# Antibody edits at a helix-and-loop site on the head-to-tail adaptor

This site on the head-to-tail adaptor mixes hydrophobic helical side chains with carboxylates, histidines and a short loop. An antibody Fv must cover the nonpolar surface while offering partners to the polar groups it takes out of water. All structures and changes in binding described here are computed, and none is measured.

Target: MNARDELAKLLFIVDNVGAPDPEHEWEILTRHSPTHTEYVYTMADALITAGYQKPRQVTTEEELDDLPPGSVVLSLSYLGQPSGQRISFQRWADGDWHRGARSGSTHPDNFLPATVLHEPEADK

Starting Fv and first lead: VH: EVKLHQSGAELVNPGASVKISCKAPGYKLGLYIIEWVKQRPGHGLEWIGEIFFGSGSTNYNEKFKDKATFTADTSSNTAYMQLSSLTSDDSAVYYCAKFLFAYWGQGTTVTVSS VL: DIELTQSPSSMYASLGERVTITCKASQDIEDLLNWFQQKPGKSPKTLIYHATNLMDGVPSRFSGSGSGQDYSLIISSLEFEDMGIYYCLQGDSDSGTFGGGTKLELK

Co-folded model of the target and the binder:
């Protein structure tokens, strides 16, 4: 399922949280009432054009290794302890992760799991 | 719990029109469907059709295509069904329902005088 | 058009009895079948969605079964508050069809 389909489905589910099975309701609508779901897709397309993406969680060092230099993540933990505030970490050109502008790198175990804030395009 | 609140009972003359409201709870993007159903005394339940709030797109049972008109006011989370050219056959209890009939309104009785 | 045939149209049962109500579709409806209860003067109340799933707050004595064209609503041990009319509905958004109903009365 592509990002467009996932975003449209998410928009519907959030607005139908009181339903017994909103995910199944979405499946029925996409099969039988495409004129209804077309509107939801129009909203999803508008959000994608504006640059919105579904926030992605990364939980493993392997997942972090897939993020290109320049990527930024947020965590609620540092040094294995809850921080109480969101702390940003950025992958530098050397492939290492840094907290803010600090010159020393930090090991992913100190801030996983994290939410991806920014992921540069890989075509450079 | 989802609660749908419908407008009160109507006593109307033949040939007139009536507009029934169905208020759904919440602050929503309008990405949900309201279904409309007719129940006559001694008859079963009949699907009239549905409206998708955000777009206003509708699907009507062909039997009711010239009888019922659906509208929606997204700002108040209220759906409306207008019944036109009323006859004694239109005397019934009308229900709205949400989430593919998972939740039903309390019903609106329409009585067309003879 | 899909037709739903409910059986029986009415029945009598005693408290504690196992009750079975059936709904037969004219074609395969892929488990898109709901069961509703309606008490006199009240709106319908959904009991079962997608053939087998209980709505929140519905007693566990109710269950749904079946697939394809043949579906059943089962009350494992009838209680006084279970009296009323039961309906099945084939429920997708563009062709909703209701069964004729089953009136359940205390013997």
């Amino acid at each position: 399922m592509n990002a467009r389909d996932e975003l449209a489905k998410l928009l519907f589910i959030v607005d139908n949280v009181g339903a017994p099975d909103p995910e199944h309701e979405w499946e029925i609508l996409t099969r039988h009432s495409p004129t209804h779901t077309e509107y939801v897709y129009t909203m999803a397309d508008a959000l994608i054009t504006a640059g919105y993406q579904k926030p992605r969680q990364v939980t493993t060092e392997e997942e972090l290794d897939d993020l290109p230099p320049g990527s930024v993540v947020l965590s609620l933990s540092y040094l294995g302890q809850p921080s109480g505030q969101r702390i940003s970490f950025q992958r530098w050109a050397d492939g290492d992760w840094h907290r803010g502008a600090r010159s020393g790198s930090t090991h992913p175990d100190n801030f996983l799991p994290a939410t991806v804030l920014h992921e540069p395009e890989a075509d450079k | 719990e989802v609660k749908l609140h419908q407008s009160g009972a109507e006593l109307v003359n033949p040939g007139a029109s009536v507009k029934i409201s169905c208020k759904a709870p919440g602050y929503k993007l309008g990405l949900y469907i309201i279904e409309w159903v007719k129940q006559r005394p001694g008859h079963g339940l009949e699907w009239i059709g549905e409206i998708f709030f955000g777009s206003g797109s509708t699907n009507y049972n062909e039997k009711f295509k010239d009888k019922a008109t659906f509208t929606a006011d997204t700002s108040s989370n209220t759906a409306y069904m207008q019944l036109s050219s009323l006859t004694s056959d239109d005397s019934a209890v009308y229900y709205c329902a949400k989430f593919l009939f998972a939740y039903w309104g309390q019903g609106t009785t329409v009585t067309v005088s003879s | 058009d899909i037709e739903l045939t409910q059986s029986p149209s009415s029945m009598y049962a005693s408290l504690g009895e196992r009750v079975t109500i059936t709904c037969k579709a004219s074609q395969d409806i892929e488990d898109l079948l709901n069961w509703f209860q309606q008490k006199p003067g009240k709106s319908p109340k959904t009991l079962i969605y997608h053939a087998t799933n209980l709505m929140d707050g519905v007693p566990s004595r109710f269950s749904g079964s079946g697939s394809g064209q043949d579906y059943s609503l089962i009350i494992s041990s009838l209680e006084f508050e279970d009296m009323g009319i039961y309906y099945c509905l084939q429920g997708d958004s563009d062709s909703g069809t209701f069964g004729g109903g089953t009136k359940l009365e205390l013997k």

Numbering is sequential along each chain.

## Light-chain D94E

Light-chain D94E leaves predicted affinity about the same. In CDR-L3, aspartate only grazes target H32, whereas the longer glutamate packs against it. Extra reach with the same charge brings no evident gain, and the starting design remains the current lead.

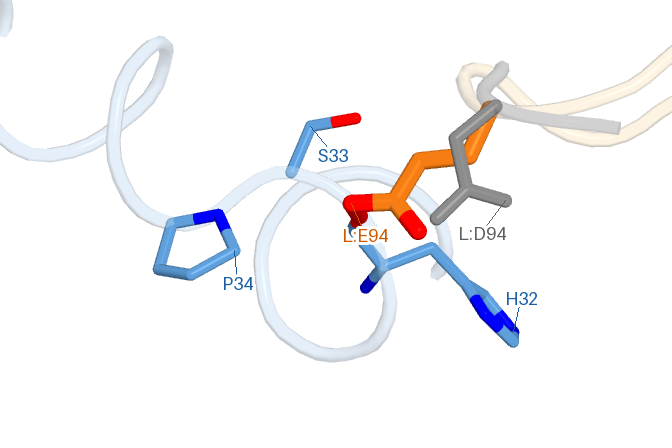
Light-chain D94E is shown near target H32, S33 and P34, with the old side chain gray, the new one orange and target residues blue. In every panel, a dashed line is a polar contact in that particular model; the text goes by what most predictions agree on, which may be fewer bonds.

## Light-chain Y49V

With light-chain Y49V, the modelled interface holds roughly steady. The framework tyrosine rests on target loop residue P20, while valine makes no lasting contact. This ring-on-proline packing therefore appears to contribute little. The edit is not kept.

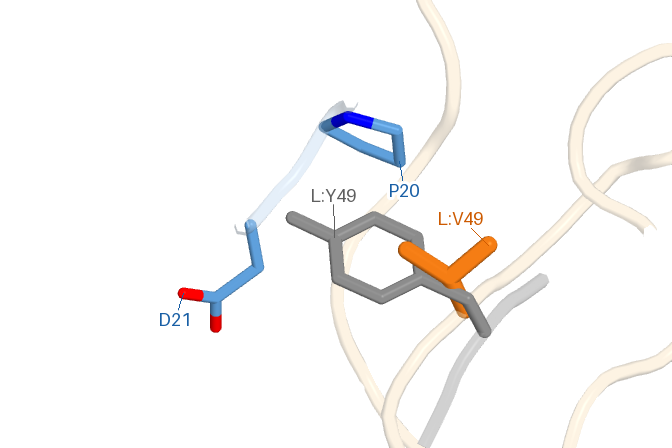
Light-chain Y49V is shown beside target P20 and D21.

## Heavy-chain F52H

Predicted affinity falls with heavy-chain F52H. In the current lead, this CDR-H2 phenylalanine lies against target H36, Y39 and V40. The mutant cannot be placed reliably, so its contacts are unknown, but a smaller, more polar ring plausibly suits this largely nonpolar patch less well. Phenylalanine stays.

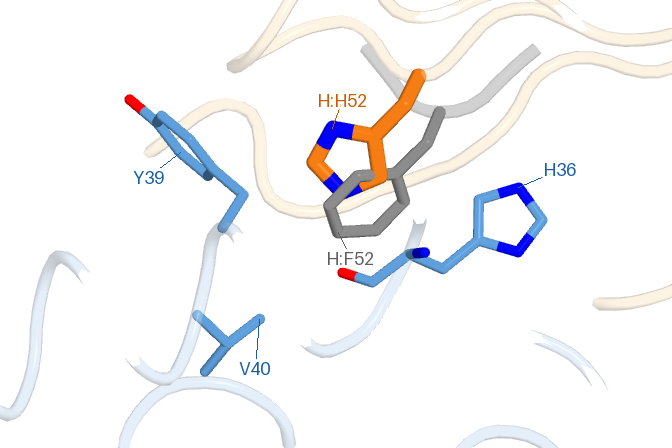
Heavy-chain F52H is shown with target H36, Y39 and V40.

## Light-chain D94L

Light-chain D94L improves the modelled interface, and this mutant becomes the current lead. Leucine packs against target H32, which aspartate hardly reaches, and light-chain H50 gains contact with target D21. Glutamate also reaches that histidine without benefit, which suggests that nonpolar character or removal of the charge matters more than contact alone.

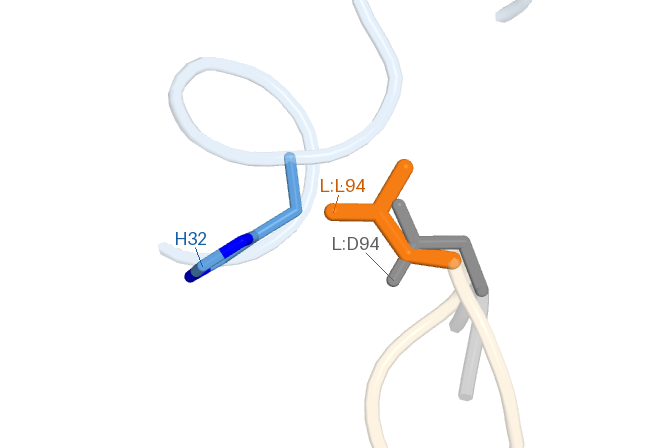
Light-chain D94L is shown next to target H32.

## Heavy-chain L31G with light-chain E30L and L94R

The mutant combining heavy-chain L31G with light-chain E30L and L94R is less likely to bind, by the model, and is dropped. In the current lead, heavy-chain L31 in CDR-H1 nestles among target L11, F12, D15, Y39, V40 and M43, while its backbone hydrogen-bonds to D15 and N16. Light-chain E30 skims target R31, and light-chain L94 covers target H32.

No dependable structure emerges for the mutant. Glycine would empty a hydrophobic pocket, a likely cost, though the light-chain charge changes may also contribute.

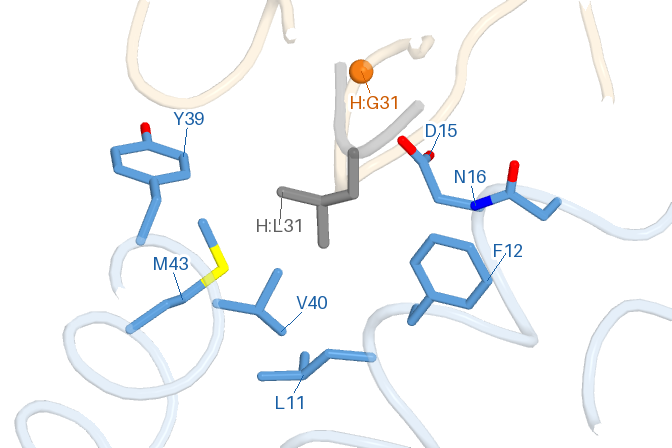
Heavy-chain L31G is laid onto the earlier design's pose, among target L11, F12, D15, N16, Y39, V40 and M43.

## Heavy-chain Y32S and F52E with light-chain D92K

Heavy-chain Y32S and F52E with light-chain D92K make predicted affinity fall sharply, so the current lead stands. Beforehand, heavy-chain Y32 brushes target D15 and N16, heavy-chain F52 covers the patch around target Y39, and light-chain D92 rests on target H32. The mutant's placement is uncertain. A carboxylate on the nonpolar patch would be costly to desolvate, but its effect cannot be separated from the others.

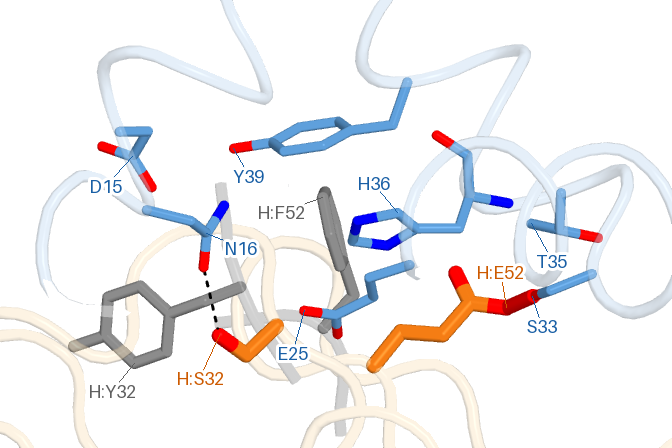
Heavy-chain F52E and Y32S are shown with target residues including D15, N16, H36 and Y39.

## Heavy-chain L29F

Predicted affinity is essentially unchanged by heavy-chain L29F. This CDR-H1 position keeps its packing and backbone hydrogen bond with target D15, and the ring also reaches target L11 and M43. New hydrogen bonds join the heavy-chain G54 backbone to target Y39 and light-chain D92 to target H32, while light-chain H50 leaves target D21. The added contacts yield no clear advantage, and the current lead is retained.

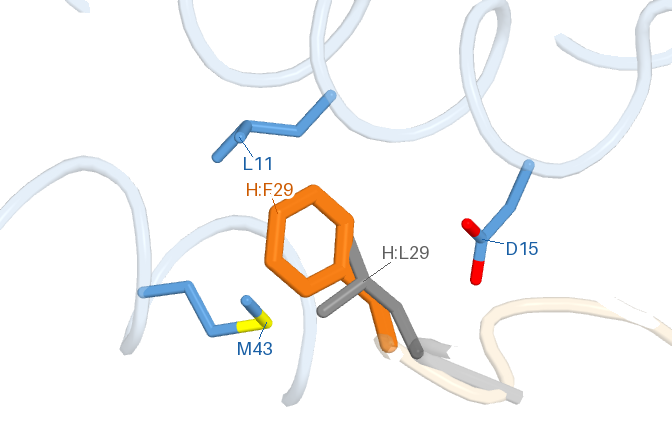
Heavy-chain L29F is shown with target L11, D15 and M43, the old binder laid onto the new pose.

## Heavy-chain L29F and F99H

When heavy-chain L29F is paired with F99H, predicted affinity rises, and both edits enter the current lead. In CDR-H3, phenylalanine lies along target N16, G18 and A19. Histidine keeps the N16 and A19 contacts and adds a hydrogen bond to target E25. Heavy-chain Y103 now bonds to the target G18 backbone and meets P20, while light-chain H50 loses target D21.

Heavy-chain F29 here only packs against target D15, without the backbone bond. Because L29F alone is neutral, the gain points to histidine, at least in this pairing, probably because its ring can both pack and partner a carboxylate.

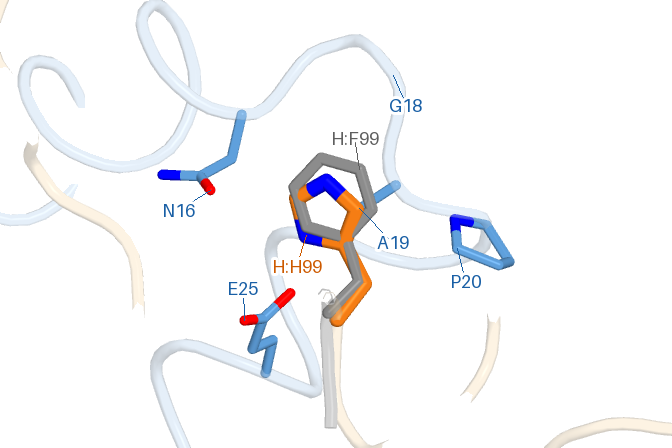
Heavy-chain F99H is shown with target N16, G18, A19, P20 and E25.

## Heavy-chain G30L and N59M

The modelled interface deteriorates with heavy-chain G30L and N59M, and neither is kept. Leucine preserves glycine's backbone hydrogen bond to target D15. In CDR-H2, methionine gives up asparagine's hydrogen bond to target H36 and sits only loosely near H32, S33 and H36. That lost bond is the visible cost, although replacing glycine could also strain CDR-H1.

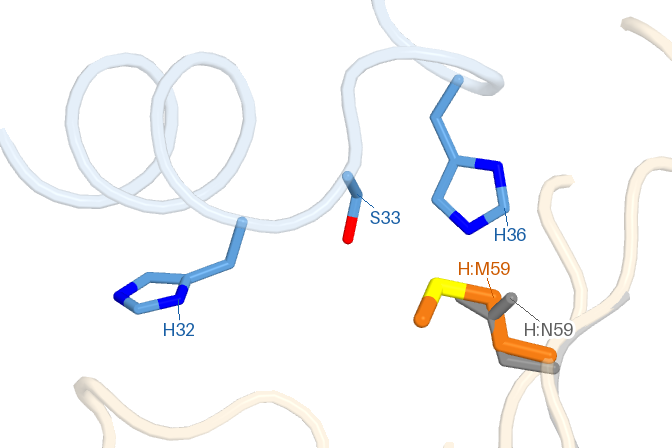
Heavy-chain N59M is shown near target H32, S33 and H36.

## Heavy-chain K28T, S55F and Y103V

Together, heavy-chain K28T, S55F and Y103V make binding less likely, by the model. Threonine turns a faint contact with target D15 into a hydrogen bond, and phenylalanine meets target Y39 as serine does. Valine, however, loses tyrosine's hold on target G18 and P20. Heavy-chain V2 and Y27 also part from target G18 and D15, respectively. These losses seem to outweigh the new bond, and the mutant is set aside.

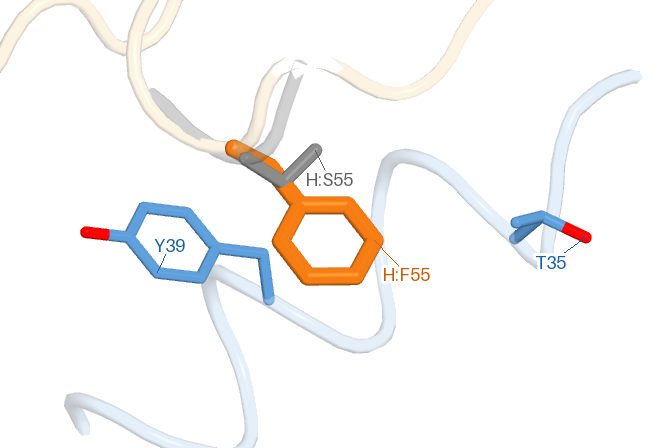
Heavy-chain S55F is shown beside target T35 and Y39.

## Heavy-chain F29Y and H99R with light-chain H50N

For heavy-chain F29Y and H99R with light-chain H50N, predicted affinity falls steeply, leaving the current lead in place. Tyrosine adds contact with target M43, and the CDR-L2 asparagine keeps the packing against target H24 while adding a hydrogen bond. Arginine forms a salt bridge with target E25 but abandons N16 and A19, and heavy-chain Y103 slips off target P20. Charge pairing may be a poor substitute for fitting against this loop, though arginine is not tested alone.

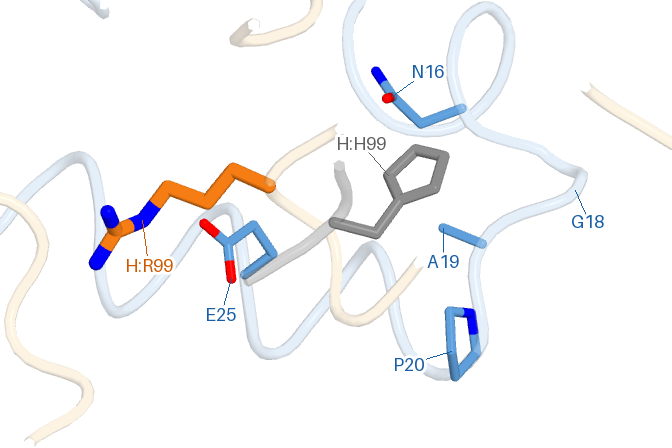
Heavy-chain H99R is shown with target N16, G18, A19, P20 and E25.

## Heavy-chain L31S, F52V and Y103I

With heavy-chain L31S, F52V and Y103I, the modelled interface deteriorates greatly, and the mutant is discarded. Serine hydrogen-bonds to target D15 and N16 but vacates leucine's hydrophobic pocket. Valine retains only target Y39 from phenylalanine's patch, and isoleucine scarcely reaches target G18, losing tyrosine's bond and packing. Heavy-chain S57 and N59 also lose their bonds to target H36. The decline probably reflects weakening across several parts of the site.

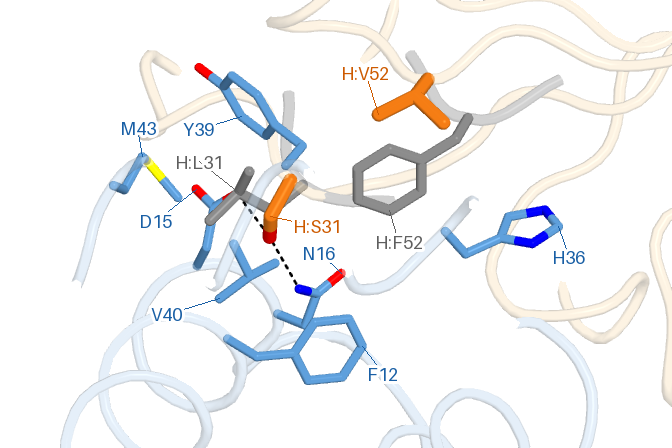
Heavy-chain L31S and F52V are shown with target F12, D15, N16, H36, Y39, V40 and M43.

## Heavy-chain F52N and Y103Q with light-chain Y49L

Heavy-chain F52N and Y103Q with light-chain Y49L give a mutant far less likely to bind, by the model. The edits remove aromatic rings that cover target H36, Y39 and V40 in one region and P20 in another. Lost packing is a reasonable explanation, but there is no trustworthy mutant structure to confirm it. None is carried forward.

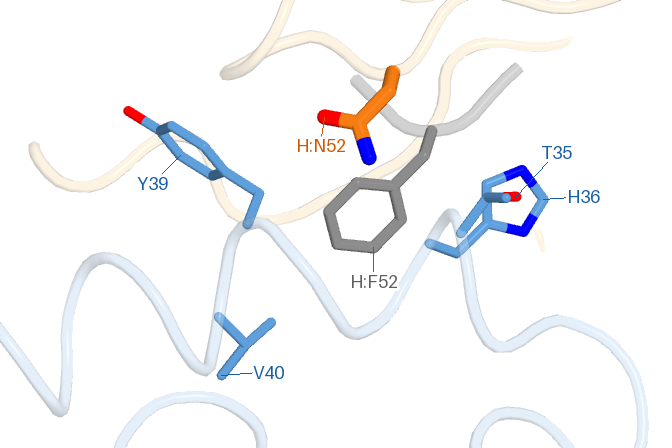
Heavy-chain F52N is shown with target T35, H36, Y39 and V40.

## Heavy-chain H99L

Heavy-chain H99L alone causes a large fall in predicted affinity. Leucine lies against target N16, G18 and A19 but cannot hydrogen-bond to E25. Nearby, heavy-chain L100 and A102 lose target I28 and P20, respectively, although heavy-chain K28 gains a backbone bond to target D15. Histidine is retained, and its polar ring may help seat the rest of CDR-H3.

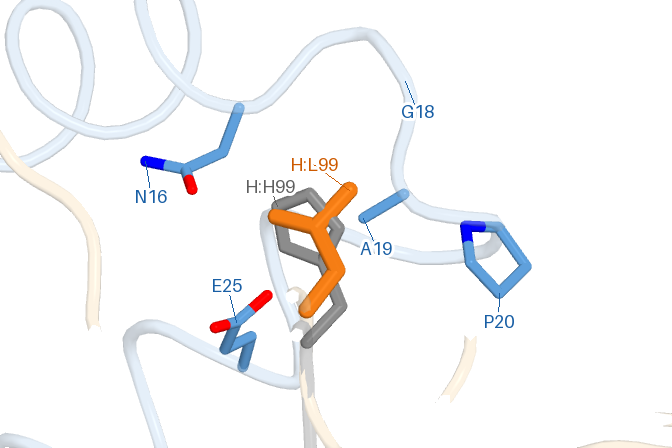
Heavy-chain H99L is shown with target N16, G18, A19, P20 and E25.

## Heavy-chain E50D and S55N with light-chain G91A

Heavy-chain E50D and S55N with light-chain G91A improve the modelled interface, and all join the current lead. Aspartate preserves glutamate's hydrogen bond to target H36. Asparagine still meets target Y39 and adds a bond to the T35 backbone, while alanine lightly touches target H24 and I28, where glycine has no stable contact.

Elsewhere, heavy-chain N59 bonds to target S33, and light-chain H50 and L94 reach target D21 and I28, respectively. Losses include a salt bridge between light-chain E30 and target R31, and heavy-chain Y103 packing against target P20. Richer CDR-H2 hydrogen bonding may explain the gain, but no single edit can be credited.

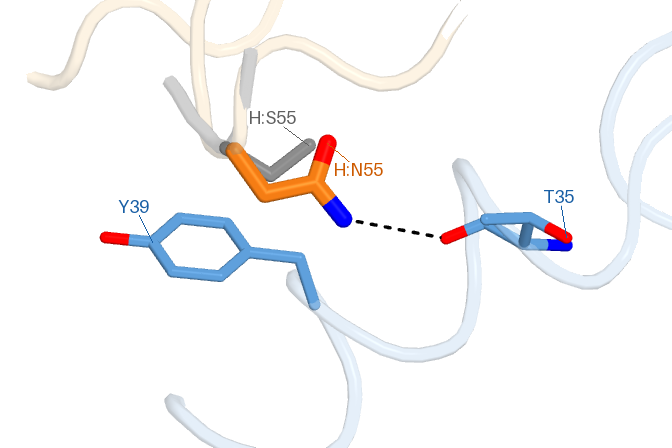
Heavy-chain S55N is shown beside target T35 and Y39.

## The resulting design and the site's preferences

The best design carries heavy-chain L29F, E50D, S55N and F99H with light-chain G91A and D94L. Its predicted affinity is far above the start's, and its interface is modelled with moderate confidence.

Final Fv: VH: EVKLHQSGAELVNPGASVKISCKAPGYKFGLYIIEWVKQRPGHGLEWIGDIFFGNGSTNYNEKFKDKATFTADTSSNTAYMQLSSLTSDDSAVYYCAKHLFAYWGQGTTVTVSS VL: DIELTQSPSSMYASLGERVTITCKASQDIEDLLNWFQQKPGKSPKTLIYHATNLMDGVPSRFSGSGSGQDYSLIISSLEFEDMGIYYCLQADSLSGTFGGGTKLELK

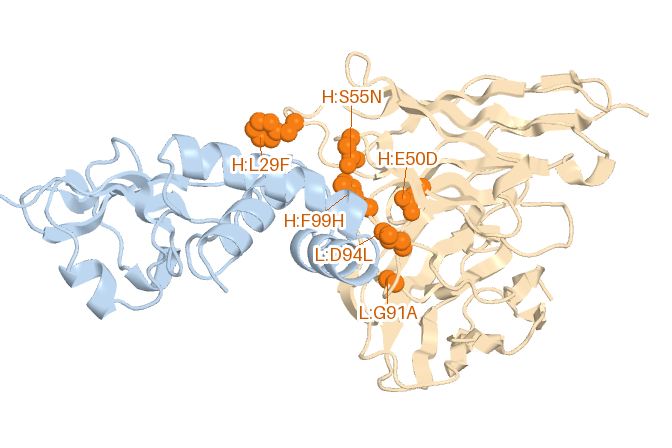
The final complex is shown with the target pale blue, the binder pale orange and side chains that differ from the start as orange spheres.

The predictions favor an interface carried mainly by the heavy chain. Heavy-chain L31 fills the hydrophobic pocket around target L11, V40 and M43, with the surrounding backbone bonding to target D15. Heavy-chain F52 supplies a nonpolar ring for target H36, Y39 and V40, flanked by short polar side chains at heavy-chain 50, 55, 57 and 59 that bond to target S33, T35 and H36. Histidine is preferred at heavy-chain 99, where it both fits the loop and engages target E25. Tyrosine at heavy-chain 103 bonds to that loop's backbone, and leucine is favored over an acid at light-chain 94.

The predictions most directly disfavor histidine at heavy-chain 52 and leucine at heavy-chain 99. Combined edits also caution against shrinking heavy-chain L31, removing the rings of heavy-chain F52 or Y103, losing the bond from heavy-chain N59, and trading loop packing for a salt bridge.